A phenylalanine exposed on a helix sits at the middle of this site on the PilN domain-containing protein from the Pseudomonas syringae group. Hydrophobic and charged side chains surround it, and a loop leads from the helix to a neighbouring strand.

Target sequence: IIQDLQGNRPIIGRVFDQLVRTLPEGVYFTDVKMLDNVIAINGMAESNNRVSDLMRNLEASDWLEGPILNEVKASPAPDQTNAFQLTVRQTQPA

The starting design is a 94-residue helical minibinder: MDLDDLDAEDFGLSPREFRRLIQQGTLFANLPENLSDEEIRDLIEAARDRYDRPAIRVFIRIVAYYARVTDDPDRRRLYRRVFDALRRIERELQ

Predicted structure:
């Protein structure tokens, strides 16, 4: 039964579920890229508090680990949304 | 835009539920471009496990919209594959 379970398992469904579970109101993902076990996410948030909520939710996930907020940039536009970029790694519970 | 033409009442949803589904459904617009058929099946099974039929109907409309408006042929092919898979599970959900 053991082929390379970690290397061959399709995990996009777990990523989708975890991204949906972690997504607070007022946060939108605008680009999601996956390379190996790294997920790079660009998005928009109504406030820095919402970005912080997202980071906390990602840290609590059993299937994702090591979220890093690489950039937060406030929009000077009237809507005052914050663009953000983060990376997080996909993991499997032991 | 055409997503603004969608009405929560047409899906039997409260406005809050509808807004959350629109937010969550935009993840389908921001998927990695190079998903395999196995990855799409995995993604769609995750959606099936999490959402009921009205939610899947919202996602179908979102994906159909993005398939119509994109000028990227690789994105259009992806959205059509996702659309077809969502329609299949919609039929399986009463």

The binder's first helix lies between the target's helix and strand, while its second covers target I12, G13 and F16. Each step makes substitutions in the binder and is compared with the template, the best design so far. Every structure here, and every gain, loss or tie, is computed rather than measured.

## Step 1: L43V

L43V, in the second helix, is predicted to leave binding about the same. Valine reaches target I12 and F16 just as leucine does, so the shorter hydrophobic side chain appears sufficient. The template keeps leucine.

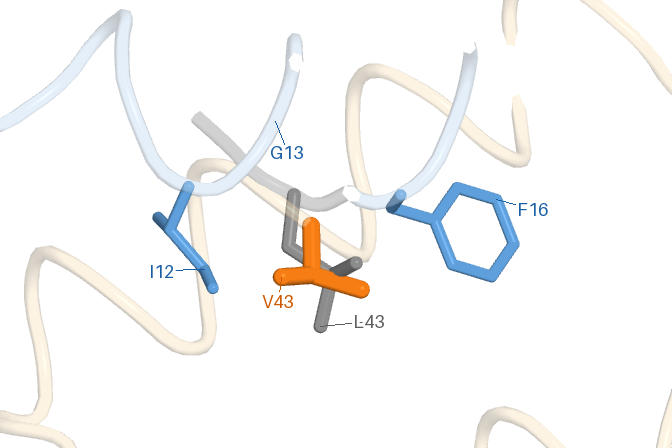
L43V beside target I12, G13 and F16, with the old side chain in gray, the new one in orange and the target's residues in blue. Only one of the repeated predictions is pictured each time, with dashes for its possible hydrogen bonds; the text follows the consensus of the predictions, so the two can differ.

## Step 2: Q23F and N30I

With Q23F and N30I, both in the first helix, the design is predicted to bind more weakly. Q23 hydrogen-bonds to the backbone of target P24 and V27, whereas phenylalanine can only rest against G26, V27 and Y28. I30 stays near the strand but loses the side-chain bond to target F29 and the backbone-to-backbone bond with V32. Lost hydrogen bonding is a plausible cause, though either substitution could be responsible. Both are dropped.

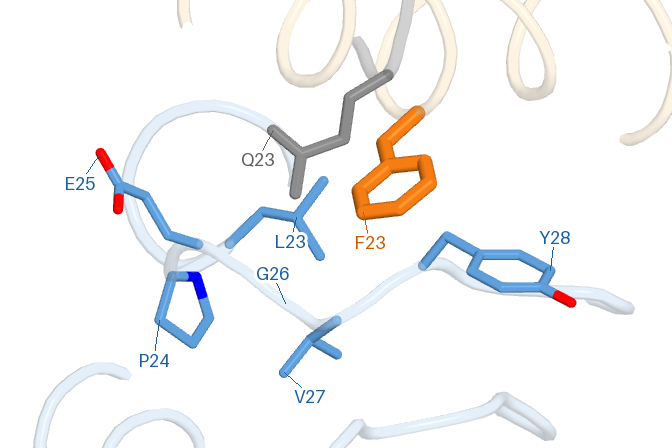
Q23F against the target stretch from L23 to Y28.

## Step 3: R50W

R50W, at the end of the second helix, is expected to hurt badly. Arginine forms a salt bridge with target D17 and touches V20, albeit close to the like-charged R21. Tryptophan contacts F16 and hydrogen-bonds to D17, but the charge pairing disappears, and binder Y51 loses its contact with F16. A neutral ring seems a poor replacement for a positive charge here, and R50 stays.

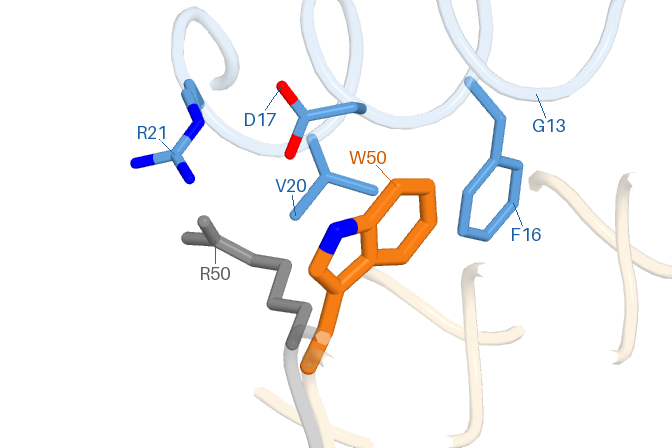
R50W near target F16, D17, V20 and R21.

## Step 4: Q24I

The design carrying Q24I, in the first helix, is predicted to bind more tightly. Glutamine touches only target V20, while isoleucine reaches both V20 and F16. Covering this hydrophobic patch with a nonpolar side chain probably outweighs the accompanying losses, which include binder R16's salt bridge to target E25 and binder N30's bond to target F29. This design becomes the template.

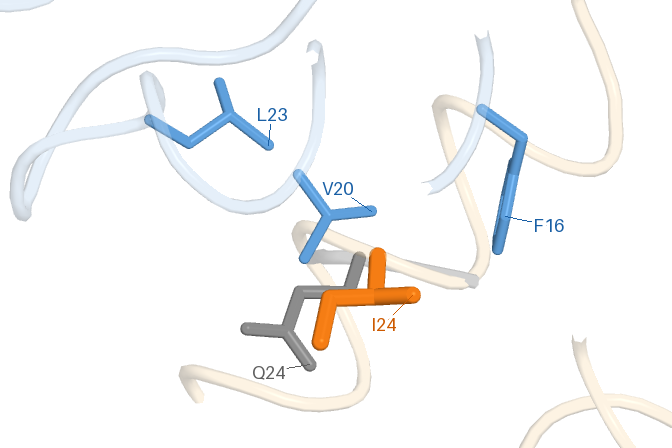
Q24I beside target F16, V20 and L23.

## Step 5: N30A

N30A is expected to help. In the current template, asparagine touches target T30 and makes the backbone bond with V32, but its side chain no longer hydrogen-bonds to the strand. Alanine keeps the backbone bond and contacts both T30 and D31. A small side chain may let the end of the first helix settle against the strand without burying an unpaired amide. A30 joins the template.

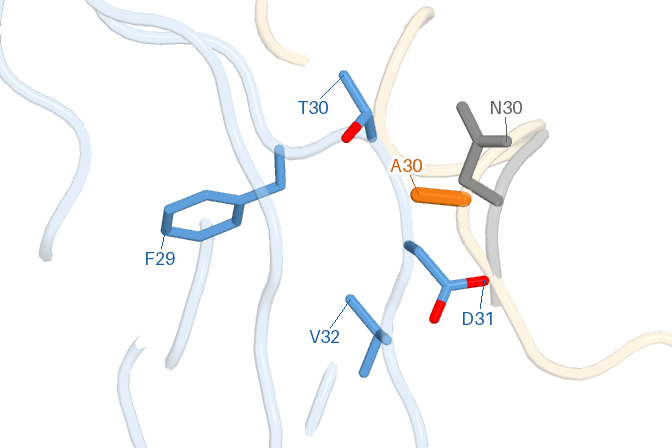
N30A along target F29, T30, D31 and V32.

## Step 6: R19H

Little change in binding is predicted for R19H, in the first helix. Arginine forms a salt bridge with target E25, and histidine makes no lasting contact. That peripheral charge pair seems to contribute little, perhaps because water competes for it. The template is unchanged.

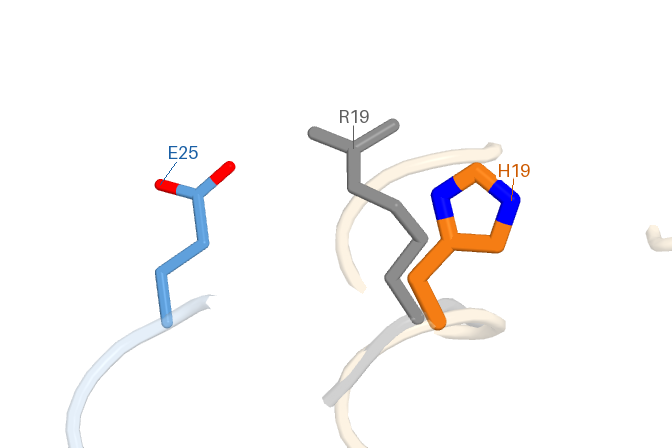
R19H near target E25.

## Step 7: D42G

D42G, in the second helix, is expected neither to help nor to hurt. Aspartate touches target I12 and hydrogen-bonds to the backbone of G13. Glycine does neither, and binder A46 also loses touch with G13. These contacts appear dispensable in this setting, but removing them brings no advantage, so D42 remains.

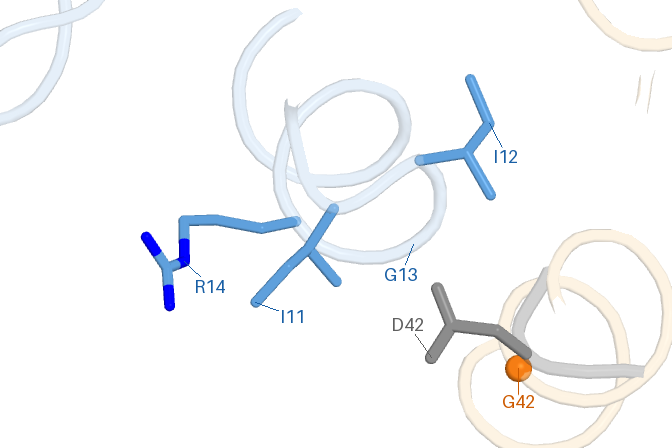
D42G beside target I11, I12, G13 and R14.

## Step 8: E39L and D42S

Together, E39L and D42S are predicted to weaken binding. Leucine preserves E39's contact with target I12 but cannot form its salt bridge with R9. Serine gives up D42's contacts and only grazes target P10. Since glycine is tolerated at 42, suspicion falls on position 39 or on losing both acids near the target's arginine, though E39L is not tested alone. Neither is kept.

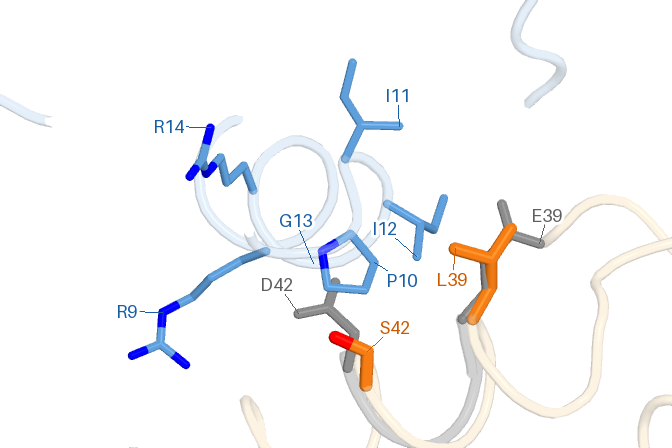
E39L and D42S facing the target segment from R9 to R14.

## Step 9: L43V

Tried on the updated template, L43V again has a neutral predicted effect. Leucine here touches only target F16, and valine touches I12 as well, while binder P32 loses its contact with target M34. With no net gain, leucine stays.

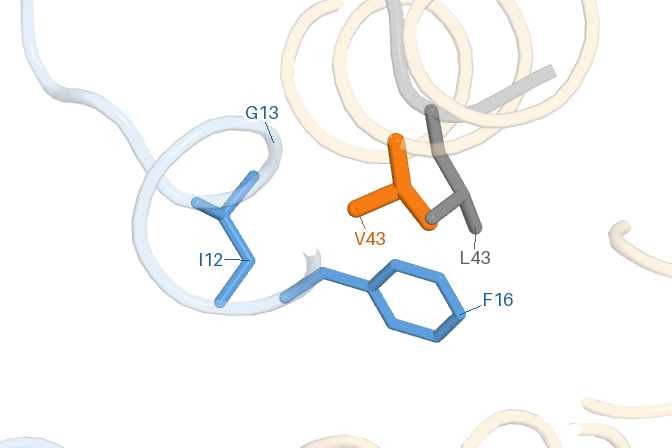
L43V next to target I12, G13 and F16.

## Step 10: L35V

L35V, in the loop between the first two helices, leaves predicted binding essentially level. Leucine rests against target I12, and valine falls short of it. Binder L31 picks up a contact with I12, which may compensate, although D42 and A46 lose their target contacts. The template retains L35.

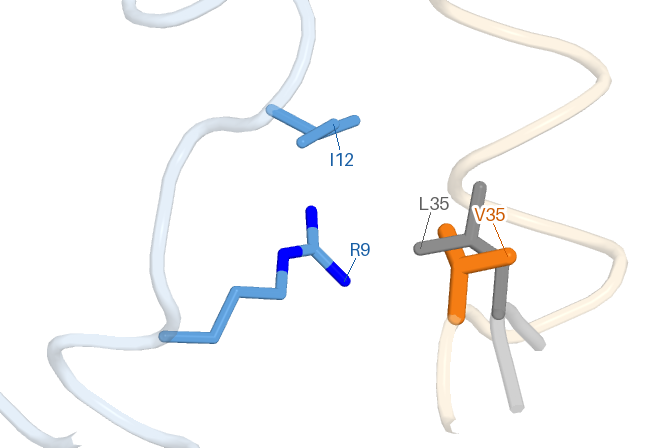
L35V near target R9 and I12.

## Step 11: T26R and R41E

The design with T26R and R41E is predicted to bind more tightly. In the first helix, arginine lies against target Y28 as threonine did, and its long, charged side chain could suit an aromatic ring. Position 41, in the second helix, has no stable target contact before or after. Elsewhere, binder A30 gains a contact with target F29, while binder Q23 loses Y28. The contacts do not clearly explain the gain, and neither substitution can claim it alone. Both enter the template.

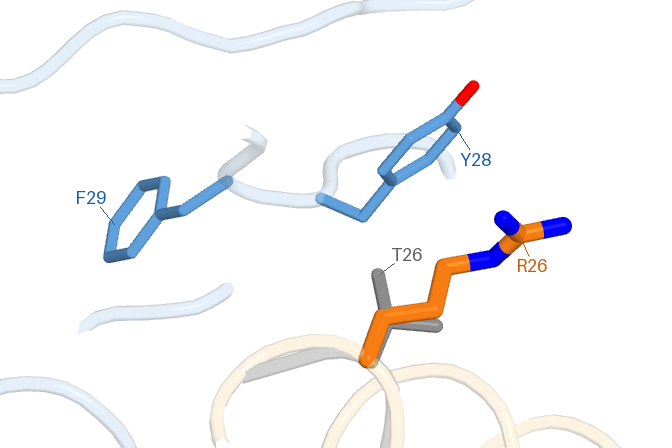
T26R beside target Y28 and F29.

## Step 12: Q23R

Q23R is expected to make little difference. Arginine keeps the hydrogen bond to the backbone of target P24, gives up the bond to V27 and trades contact with L23 for E25. A side chain that still donates a hydrogen bond to this loop seems to be acceptable. Glutamine is retained.

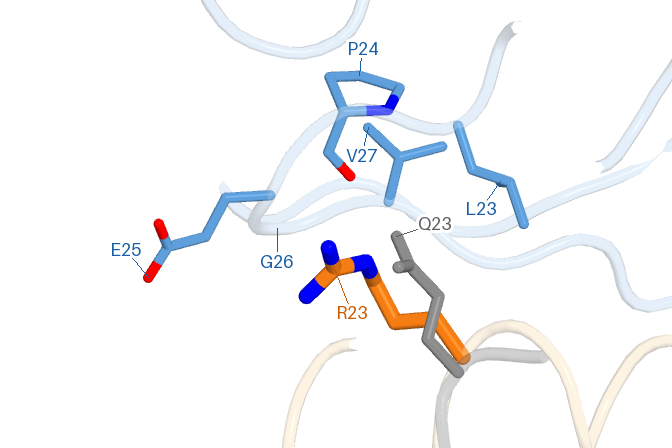
Q23R along the target stretch from L23 to V27.

## Step 13: L43V and I62V

Pairing L43V with I62V is predicted to keep binding roughly where it is. V43 adds a contact with target I12, but binder I24 loses its contact with target F16, possibly an even trade. Position 62, in the third helix, stays clear of the target with either side chain. Neither substitution is carried forward.

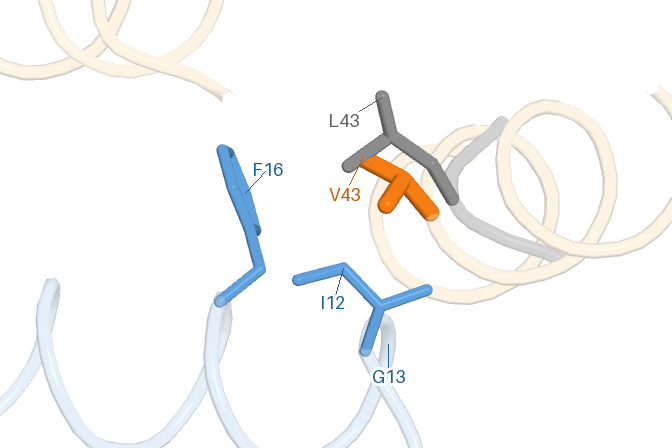
L43V with target I12, G13 and F16.

## Step 14: A30W and R50D

A30W with R50D is predicted to bind far more weakly. Tryptophan contacts the strand and hydrogen-bonds to the backbone of target F29, but the backbone bond with V32 is lost, as it is with isoleucine in step 2. D50 replaces the salt bridge to target D17 with a like-charge encounter. Both changes may contribute, and step 3 already suggests that losing R50 is costly. The template stands.

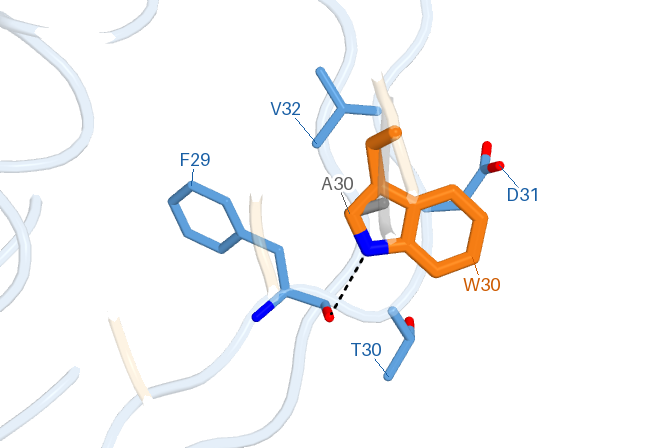
A30W against target F29, T30, D31 and V32.

## Step 15: L43V

On its own in the present template, L43V is once more expected to be neutral. Valine touches target I12 in addition to F16, and binder I24 again loses F16, suggesting that contacts are merely redistributed. L43 is kept.

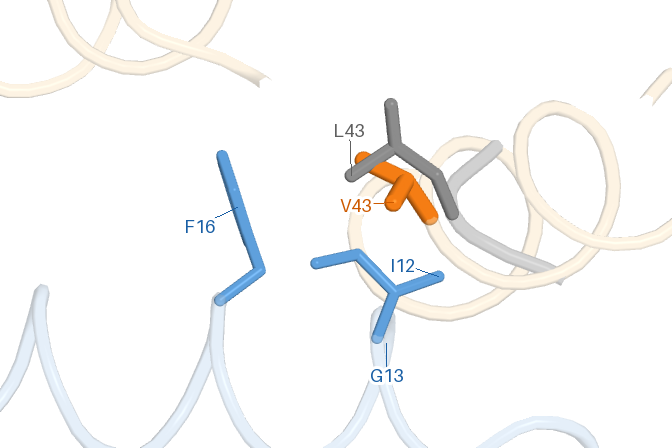
L43V alongside target I12, G13 and F16.

## Step 16: R26Q and E38Q

The combination of R26Q and E38Q is expected to hurt. Glutamine at 26 still touches target Y28, and position 38, in the second helix, makes no persistent target contact either way. Binder D42 loses its contacts, but step 7 shows that such a loss can be tolerated. The result fits a preference for arginine beside Y28 without isolating it. Both are discarded.

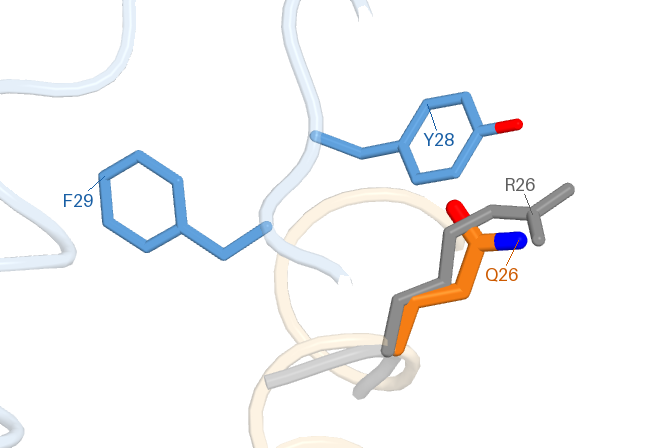
R26Q next to target Y28 and F29.

## The final design

The best design is the template from step 11, carrying Q24I, T26R, N30A and R41E. It is predicted to bind far more tightly than the starting design, with a confidently modelled interface.

Final sequence: MDLDDLDAEDFGLSPREFRRLIQIGRLFAALPENLSDEEIEDLIEAARDRYDRPAIRVFIRIVAYYARVTDDPDRRRLYRRVFDALRRIERELQ

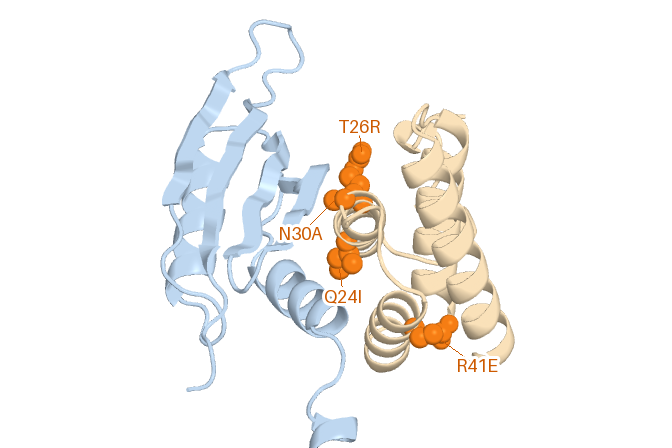
The final complex, with the target in pale blue, the binder in pale orange and the side chains that differ from the start as orange spheres.

## What this target wants

The predictions favor hydrophobic cover for target F16 and its neighbours. Binder I24 spans F16 and V20, and leucine or valine serves at 43. Binder L27 and F28 also meet F16, though neither is varied here.

Around that core, the predictions favor arginine at 50 opposite target D17, alanine at 30 with its backbone bonded to target V32, and a hydrogen-bond donor at 23 facing the target's loop. Arginine at 26 beside target Y28 and glutamate at 39 near target R9 look useful, though the evidence comes only from paired substitutions. Binder positions 19, 35 and 42 tolerate the single changes tried.

Above all, avoid giving up the positive charge facing target D17. More tentatively, avoid bulky side chains at 30, an aromatic ring at 23, and removing the acids at 39 and 42 together.